The target is a TetR family transcriptional regulator from Myxococcota, possibly just one domain of the protein. The binder, a 119-residue nanobody, meets it at a largely helical site where charged side chains lie among hydrophobic ones.

Target sequence: MYEHFGGKEGLYAVVVDREMDYVVRRIAEAIGSGTPRERVEHASLAFLTYVRDHPDGFAVLSQDSPVTSTHGRMSSLLNDLAERVGHVFVEALREAGYDTKAAPIYAHALVGMVTFVGKWWTDARSPRIEEVAKHMSALAWMGLRHLPKQPKLGSGRA

Starting nanobody: QVQLAETGGGLVQPGGARTLSCAASESVRNIYFMGWYRQAPGKPRELVAEIGRYGSAIYGDSLKGRFTISRDNAANTVNLQMNNLAPEDTALYYCNAKTIRDLGVLNYWGQGTQVTVSS

Computed backbone of the complex, before any changes:
Amino acid sequence: MYEHFGGKEGLYAVVVDREMDYVVRRIAEAIGSGTPRERVEHASLAFLTYVRDHPDGFAVLSQDSPVTSTHGRMSSLLNDLAERVGHVFVEALREAGYDTKAAPIYAHALVGMVTFVGKWWTDARSPRIEEVAKHMSALAWMGLRHLPKQPKLGSGRA
Amino acid sequence: QVQLAETGGGLVQPGGARTLSCAASESVRNIYFMGWYRQAPGKPRELVAEIGRYGSAIYGDSLKGRFTISRDNAANTVNLQMNNLAPEDTALYYCNAKTIRDLGVLNYWGQGTQVTVSS
Repeated sequence: MYEHFGGKEGLYAVVVDREMDYVVRRIAEAIGSGTPRERVEHASLAFLTYVRDHPDGFAVLSQDSPVTSTHGRMSSLLNDLAERVGHVFVEALREAGYDTKAAPIYAHALVGMVTFVGKWWTDARSPRIEEVAKHMSALAWMGLRHLPKQPKLGSGRA
Repeated sequence: QVQLAETGGGLVQPGGARTLSCAASESVRNIYFMGWYRQAPGKPRELVAEIGRYGSAIYGDSLKGRFTISRDNAANTVNLQMNNLAPEDTALYYCNAKTIRDLGVLNYWGQGTQVTVSS
């Protein structure tokens, strides 16, 4: 087995690629319809469902690997997902009159938040992932609804 | 807009082999899922094979072992190698591409290429 796949590292790379394609497919199906808020909720739930139902796959996908072609594979997956979820934020920002160039910031923040909560949940196993997804989606959506149109740093109010 | 063009169809003898190719107007490595579906007269369209962006493949239940899907980044095609063809494989074969957009998955279809396995 190992010699056929280039040893232990080759076998891990095959499994990692399979898990990445699986996750992308689940997210793509989950964001297929609905309002922007519904699509964020469905994507969050789909990712957490993956974590619950494929814990070994998630562990392998999350593991740091010295394999050259798989270095940062989780990071590559998360960037890929953030790019696709970013289109939901482009629409929401445009409707609200915001600069749509901020959409990647919010998409990466959501993907990072869901991923980190997912890792925590693998140990906690509570509450149910549906409840977790609802709270995370609500947090993200309430944050979006209260953004200033032109966020500023250090405006002199300190 | 992804445009897809199939080639490689035609008449083939039972037990024969054939390779179908699908060229895309965008780089195939940037398309999340590409694959092949087929439809015989009077039957619903069915999945033959699909390959993901990261290289994993899924096959229709009755097709394992005879058909192989692959991505050729240099030629910018997705290819279906079909071996040991039988009359029940006679169908119109469609290339499909799935992209992820702000409203979810968008499907693009080629016009199809006919594969006919003679009796």

Every structure and binding change here reflects a model's prediction, not a measurement. Numbering runs sequentially along each chain, without an antibody scheme. Each trial swaps residues in the template, the best nanobody so far.

## Trial 1: position 58

What happens with I58G in CDR2, where the isoleucine only grazes target R25?

The variant underperforms the template in silico by a wide margin and has no reliable pose. So faint a contact does not explain the loss; glycine's flexibility may unsettle the strand supporting CDR2.

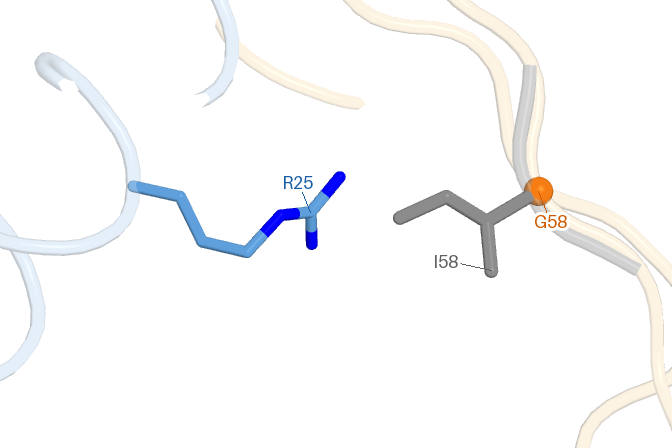
I58G laid onto the template's pose near target R25, with the old side chain gray, the new one orange and target residues blue. Throughout, dashed lines are the polar contacts of just the one model drawn; the text goes by what most predictions agree on, which may be fewer bonds.

## Trial 2: positions 32, 33, 100 and 103

How do Y32T, F33Y, I100W and L103S fare together? In CDR1, Y32 packs against target V24, D80 and R84, hydrogen bonding to the last two, while F33 rests on target V24 and R25. In CDR3, I100 meets target A28 and R84, and L103 brushes target I31, G32, S33 and R39.

The set heavily underperforms in silico, and the model cannot place it confidently. Lost packing or tryptophan's bulk could be responsible, but no swap can be singled out.

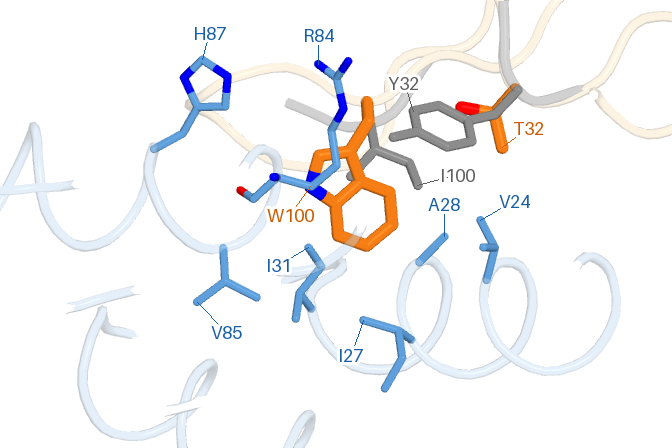
I100W and Y32T on the template's pose, near target V24, A28, I31 and R84.

## Trial 3: position 32

What does Y32R do alone, replacing the tyrosine that lies across target V24, D80 and R84?

In silico it underperforms badly, with no dependable pose. Arginine could pair with target D80, but it probably packs less well than a ring and brings positive charge close to target R84.

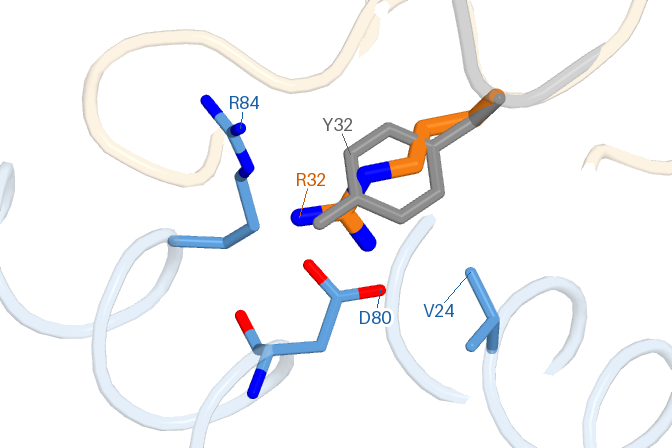
Y32R on the template's pose, with target V24, D80 and R84.

## Trial 4: positions 32, 56, 100 and 102

What comes of combining Y32H, S56N, I100L and D102S? Y32 and I100 both touch target R84. S56 in CDR2 packs against target R18 and hydrogen bonds to target D21. D102 in CDR3 makes a backbone hydrogen bond with target R39 and sits near the like-charged target E91.

This combination greatly underperforms in silico. No trustworthy pose emerges, so the cause remains unclear.

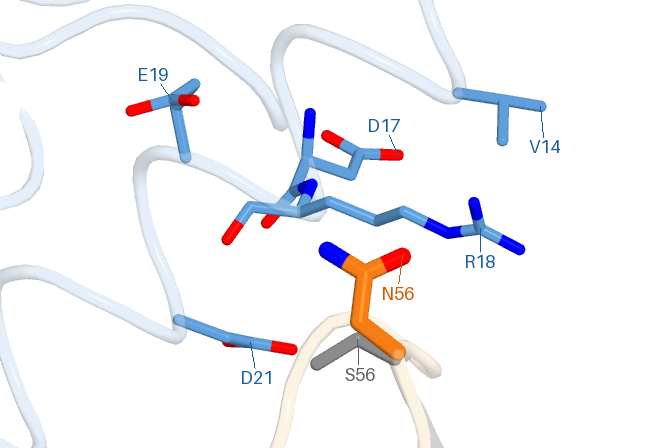
S56N near target D17, R18 and D21.

## Trial 5: position 100

How does I100L fare by itself, where isoleucine packs against target A28 and R84?

It outperforms the template in silico and takes its place. Leucine keeps that packing and adds a backbone hydrogen bond with target R84. Binder I58 now packs against target R25, and binder L103 against target R39, though Y32 loses its hydrogen bond to target R84. Moving the side chain's branch away from the backbone may let CDR3 settle better.

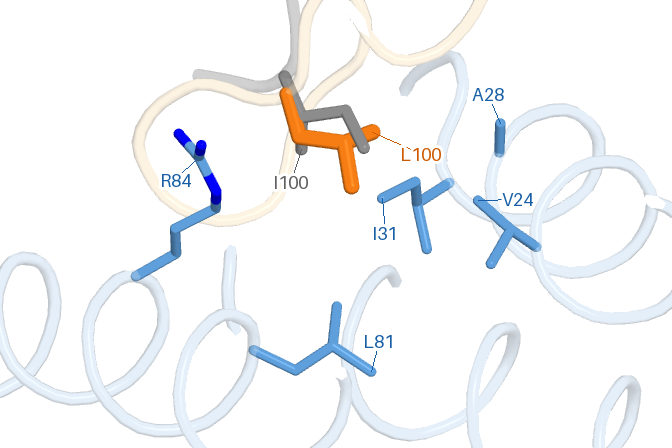
I100L among target A28, I31 and R84.

## Trial 6: positions 32, 54, 100 and 103

What follows from Y32F, Y54H, L100M and L103F together? Y32 now touches target V24, L77 and D80, and Y54 in CDR2 lies against target D17, M20 and D21. L100 meets target A28 and R84, while L103 nestles among target I31, R39, V40 and V85.

The variant underperforms sharply in silico and cannot be placed with confidence. Reshaping several packing residues at once may spoil the fit, but their separate effects are unknown.

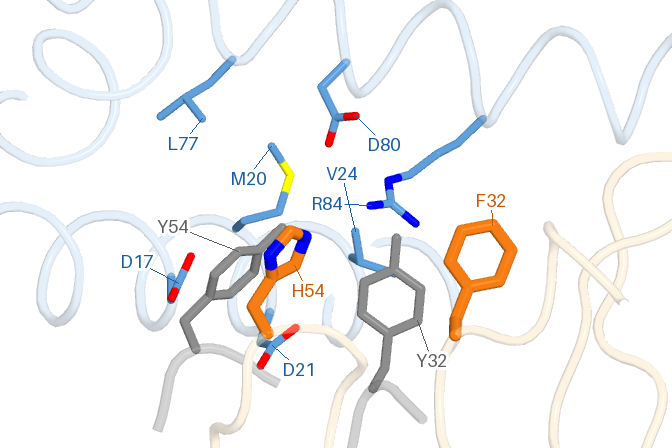
Y54H and Y32F near target D17, M20, D21, V24 and D80.

## Trial 7: position 102

What is the effect of D102R, given that the aspartate here only skims target R39, R84, H87 and V88?

It underperforms by a long way in silico, leaving the pose uncertain. Arginine may be too large for this spot, and its charge could repel the neighboring target arginines.

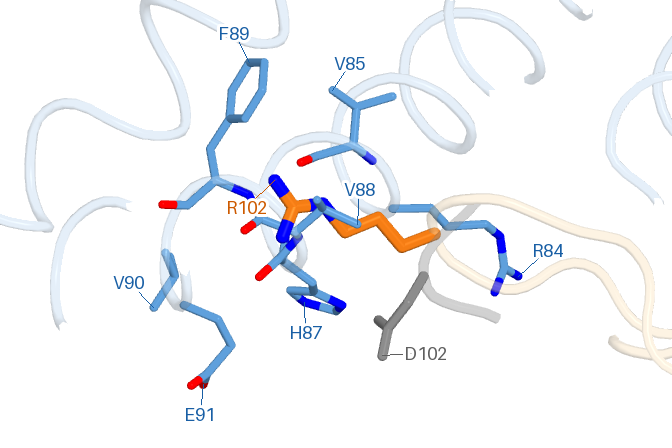
D102R on the template's pose, near target R84, H87, V88 and E91.

## Trial 8: position 104

What does G104R do in CDR3, where glycine makes only glancing contact with target I31 and R39?

This swap strongly outperforms in silico and is carried forward. R104 packs against target R39 despite their like charges, and binder Y54 gains packing with target L77. These contacts only partly explain so large a gain. The long side chain may cover surface that glycine left bare, with nearby target E91 offsetting the charge.

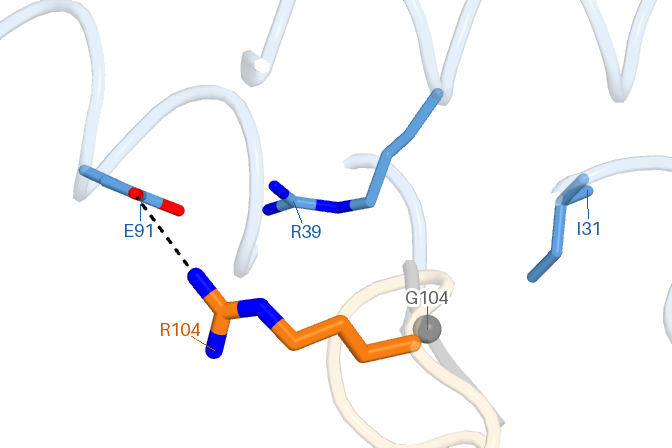
G104R with target I31, R39 and E91.

## Trial 9: position 100

How does L100Y fare, replacing a leucine that packs against target R84 and makes a backbone hydrogen bond with it?

In silico, the tyrosine variant underperforms severely and finds no convincing pose. Its rigid ring is probably too bulky for a space that accommodates leucine or isoleucine.

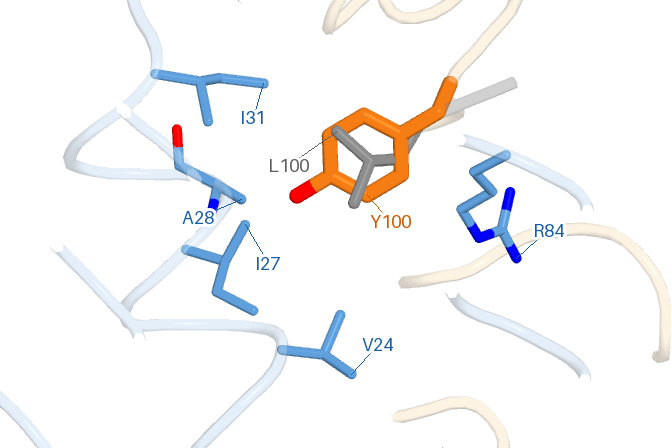
L100Y on the template's pose, near target A28, I31 and R84.

## Trial 10: position 102

What happens with D102A? In this template, D102 forms a salt bridge and a backbone hydrogen bond with target R39, packs against target H87 and lies near target E91.

The swap underperforms by a large margin in silico. Alanine merely brushes target V88, and binder L103 loses its packing there, although Y32 regains packing with target R84. In this setting, removing the salt bridge may let CDR3 slip.

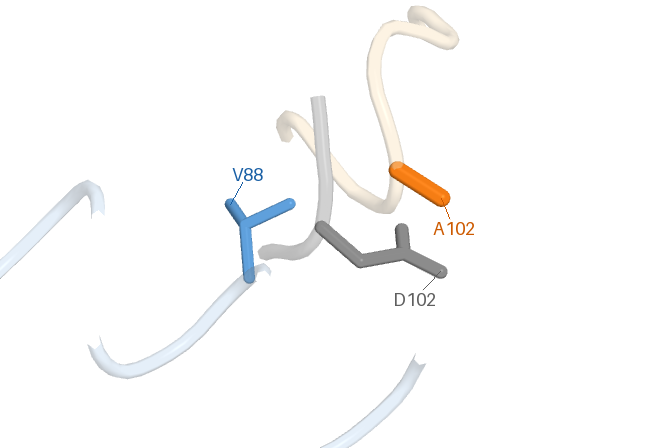
D102A near target V88, with the old binder laid onto the new pose.

## Trial 11: positions 53, 101, 102 and 106

What about D102A together with R53K, R101P and L106E? D102 still pairs with target R39. R53 in CDR2 makes a backbone hydrogen bond with target D21 and a salt bridge with target D80, close to target R84. In CDR3, R101 packs against target H87, and L106 has no lasting contact.

The group outperforms in silico and becomes the template. K53 keeps the bonds to target D21 and D80 without the close approach to target R84. A102 retains the backbone bond with target R39 and packs against target H87 and V88. Binder L100 and L103 gain packing with target A28 and V85, respectively, while P101 and E106 make no steady contact.

Since D102A alone did poorly, its effect evidently depends on its companions. Proline might hold the loop in shape, but no variant tests that separately.

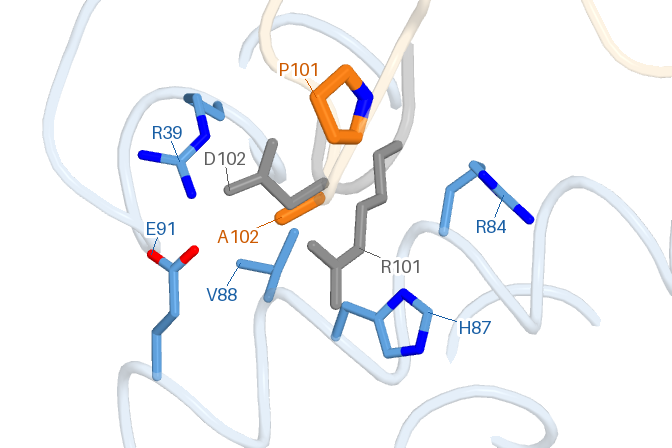
D102A and R101P near target R39, H87, V88 and E91.

## Trial 12: position 102

What does A102I do, where alanine touches target H87 and V88 and its backbone bonds with target R39?

It drastically underperforms in silico. Isoleucine packs against target V88 and F89 but gives up the contacts with target R39 and H87. Binder Y54 loses packing with target L77, S56 a hydrogen bond to target D21, and L100 packing with target A28, while K53 nears target R84. The branched side chain seems to shift the whole binder.

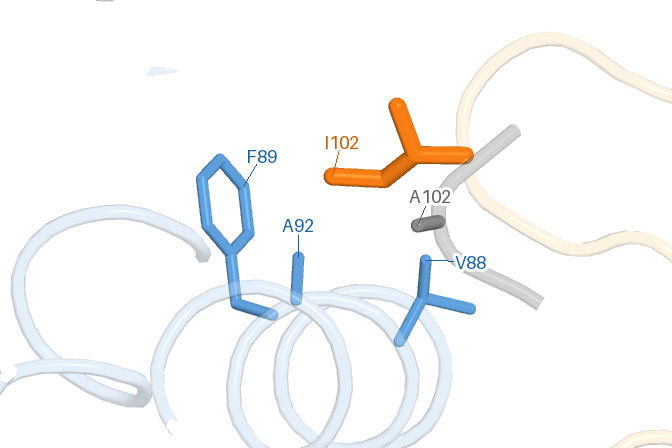
A102I near target V88, F89 and A92, with the old binder laid onto the new pose.

## Trial 13: position 50

How does E50D affect CDR2, where glutamate forms a salt bridge with target R25?

The variant roughly matches the template in silico and is not kept. The shorter aspartate preserves the bridge, probably because the flexible target arginine can reach either acid.

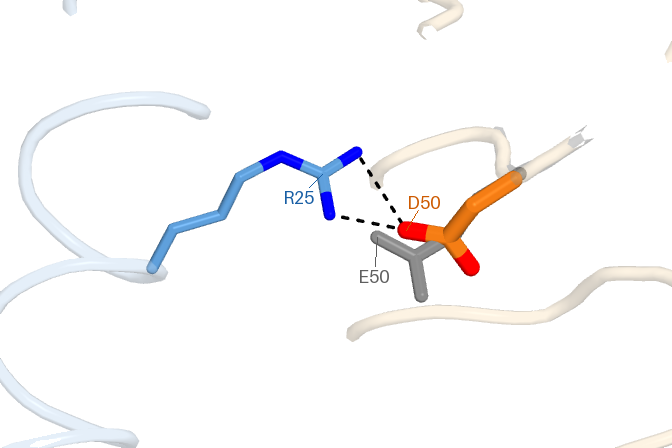
E50D beside target R25.

## Trial 14: position 54

What comes of Y54R? The tyrosine packs against target D17, M20, D21 and L77, with a hydrogen bond to target D80 and a backbone one to target D21.

The two are about level in silico, so the template stays. Arginine keeps the contacts with target D17, M20 and D21, and trades those with target L77 and D80 for a hydrogen bond to target S76. Its length and positive charge plausibly suit this acidic patch enough to offset the lost ring.

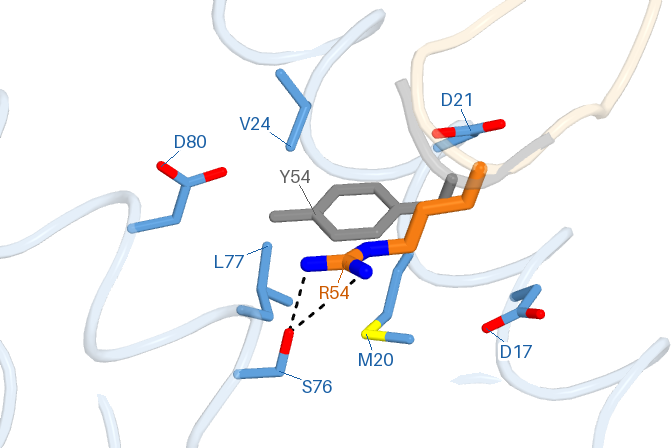
Y54R among target D17, M20, D21, S76 and D80.

## Trial 15: position 52

What is the effect of G52N in CDR2, where glycine hardly touches target D21?

The variant markedly underperforms in silico, with no credible pose. That faint contact explains little, but an added side chain may crowd the loop or distort the backbone that bonds to target D21.

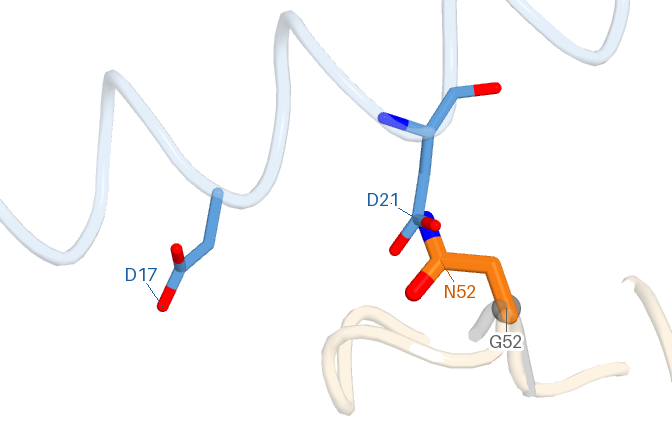
G52N on the template's pose, near target D17 and D21.

## Trial 16: position 32

How does Y32F fare alone? The tyrosine packs against target V24, D80 and R84, and its hydroxyl can account for its hydrogen bond to target D80.

Phenylalanine outperforms in silico and is kept. It preserves the packing without the hydrogen bond, while binder K53 moves near target R84. The contacts do not explain the gain, but they suggest that the ring matters more than the hydroxyl.

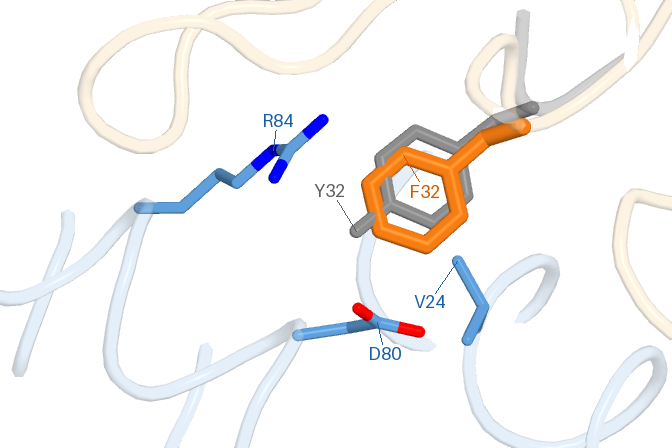
Y32F with target V24, D80 and R84.

## The resulting design

The best design overall carries Y32F, R53K, I100L, R101P, D102A, G104R and L106E. It far outperforms the starting nanobody in silico, with a confidently predicted interface.

Final nanobody: QVQLAETGGGLVQPGGARTLSCAASESVRNIFFMGWYRQAPGKPRELVAEIGKYGSAIYGDSLKGRFTISRDNAANTVNLQMNNLAPEDTALYYCNAKTLPALRVENYWGQGTQVTVSS

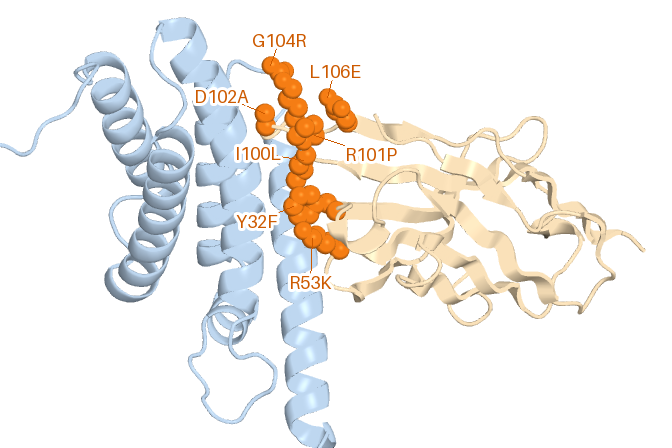
The whole final complex, with the target pale blue, the binder pale orange and side chains that differ from the start as orange spheres.

## What does this target want from a binder?

In CDR1, the predictions favor aromatic rings over target V24, with phenylalanine preferred at binder position 32 and retained at 33.

In CDR2, they favor keeping the backbone of positions 53 to 56 hydrogen bonded to target D21. An acid of either length at 50 pairs with target R25, and a basic residue at 53 pairs with target D80. Tyrosine and arginine serve similarly at 54.

In CDR3, they favor leucine at 100 against target A28, and arginine at 104, which in the final model forms a salt bridge with target E91. Binder L103 packs among target R39, V40, R84, V85 and V88, and binder V105 covers target A28 and I31. Alanine at 102 is favored only in the design that also carries K53, P101 and E106.

The predictions argue against arginine at 32, asparagine at 52, glycine at 58, tyrosine at 100, and arginine or isoleucine at 102. They also discourage treating lightly touching positions as free to change, since swaps there bring both large predicted losses and the one large predicted gain.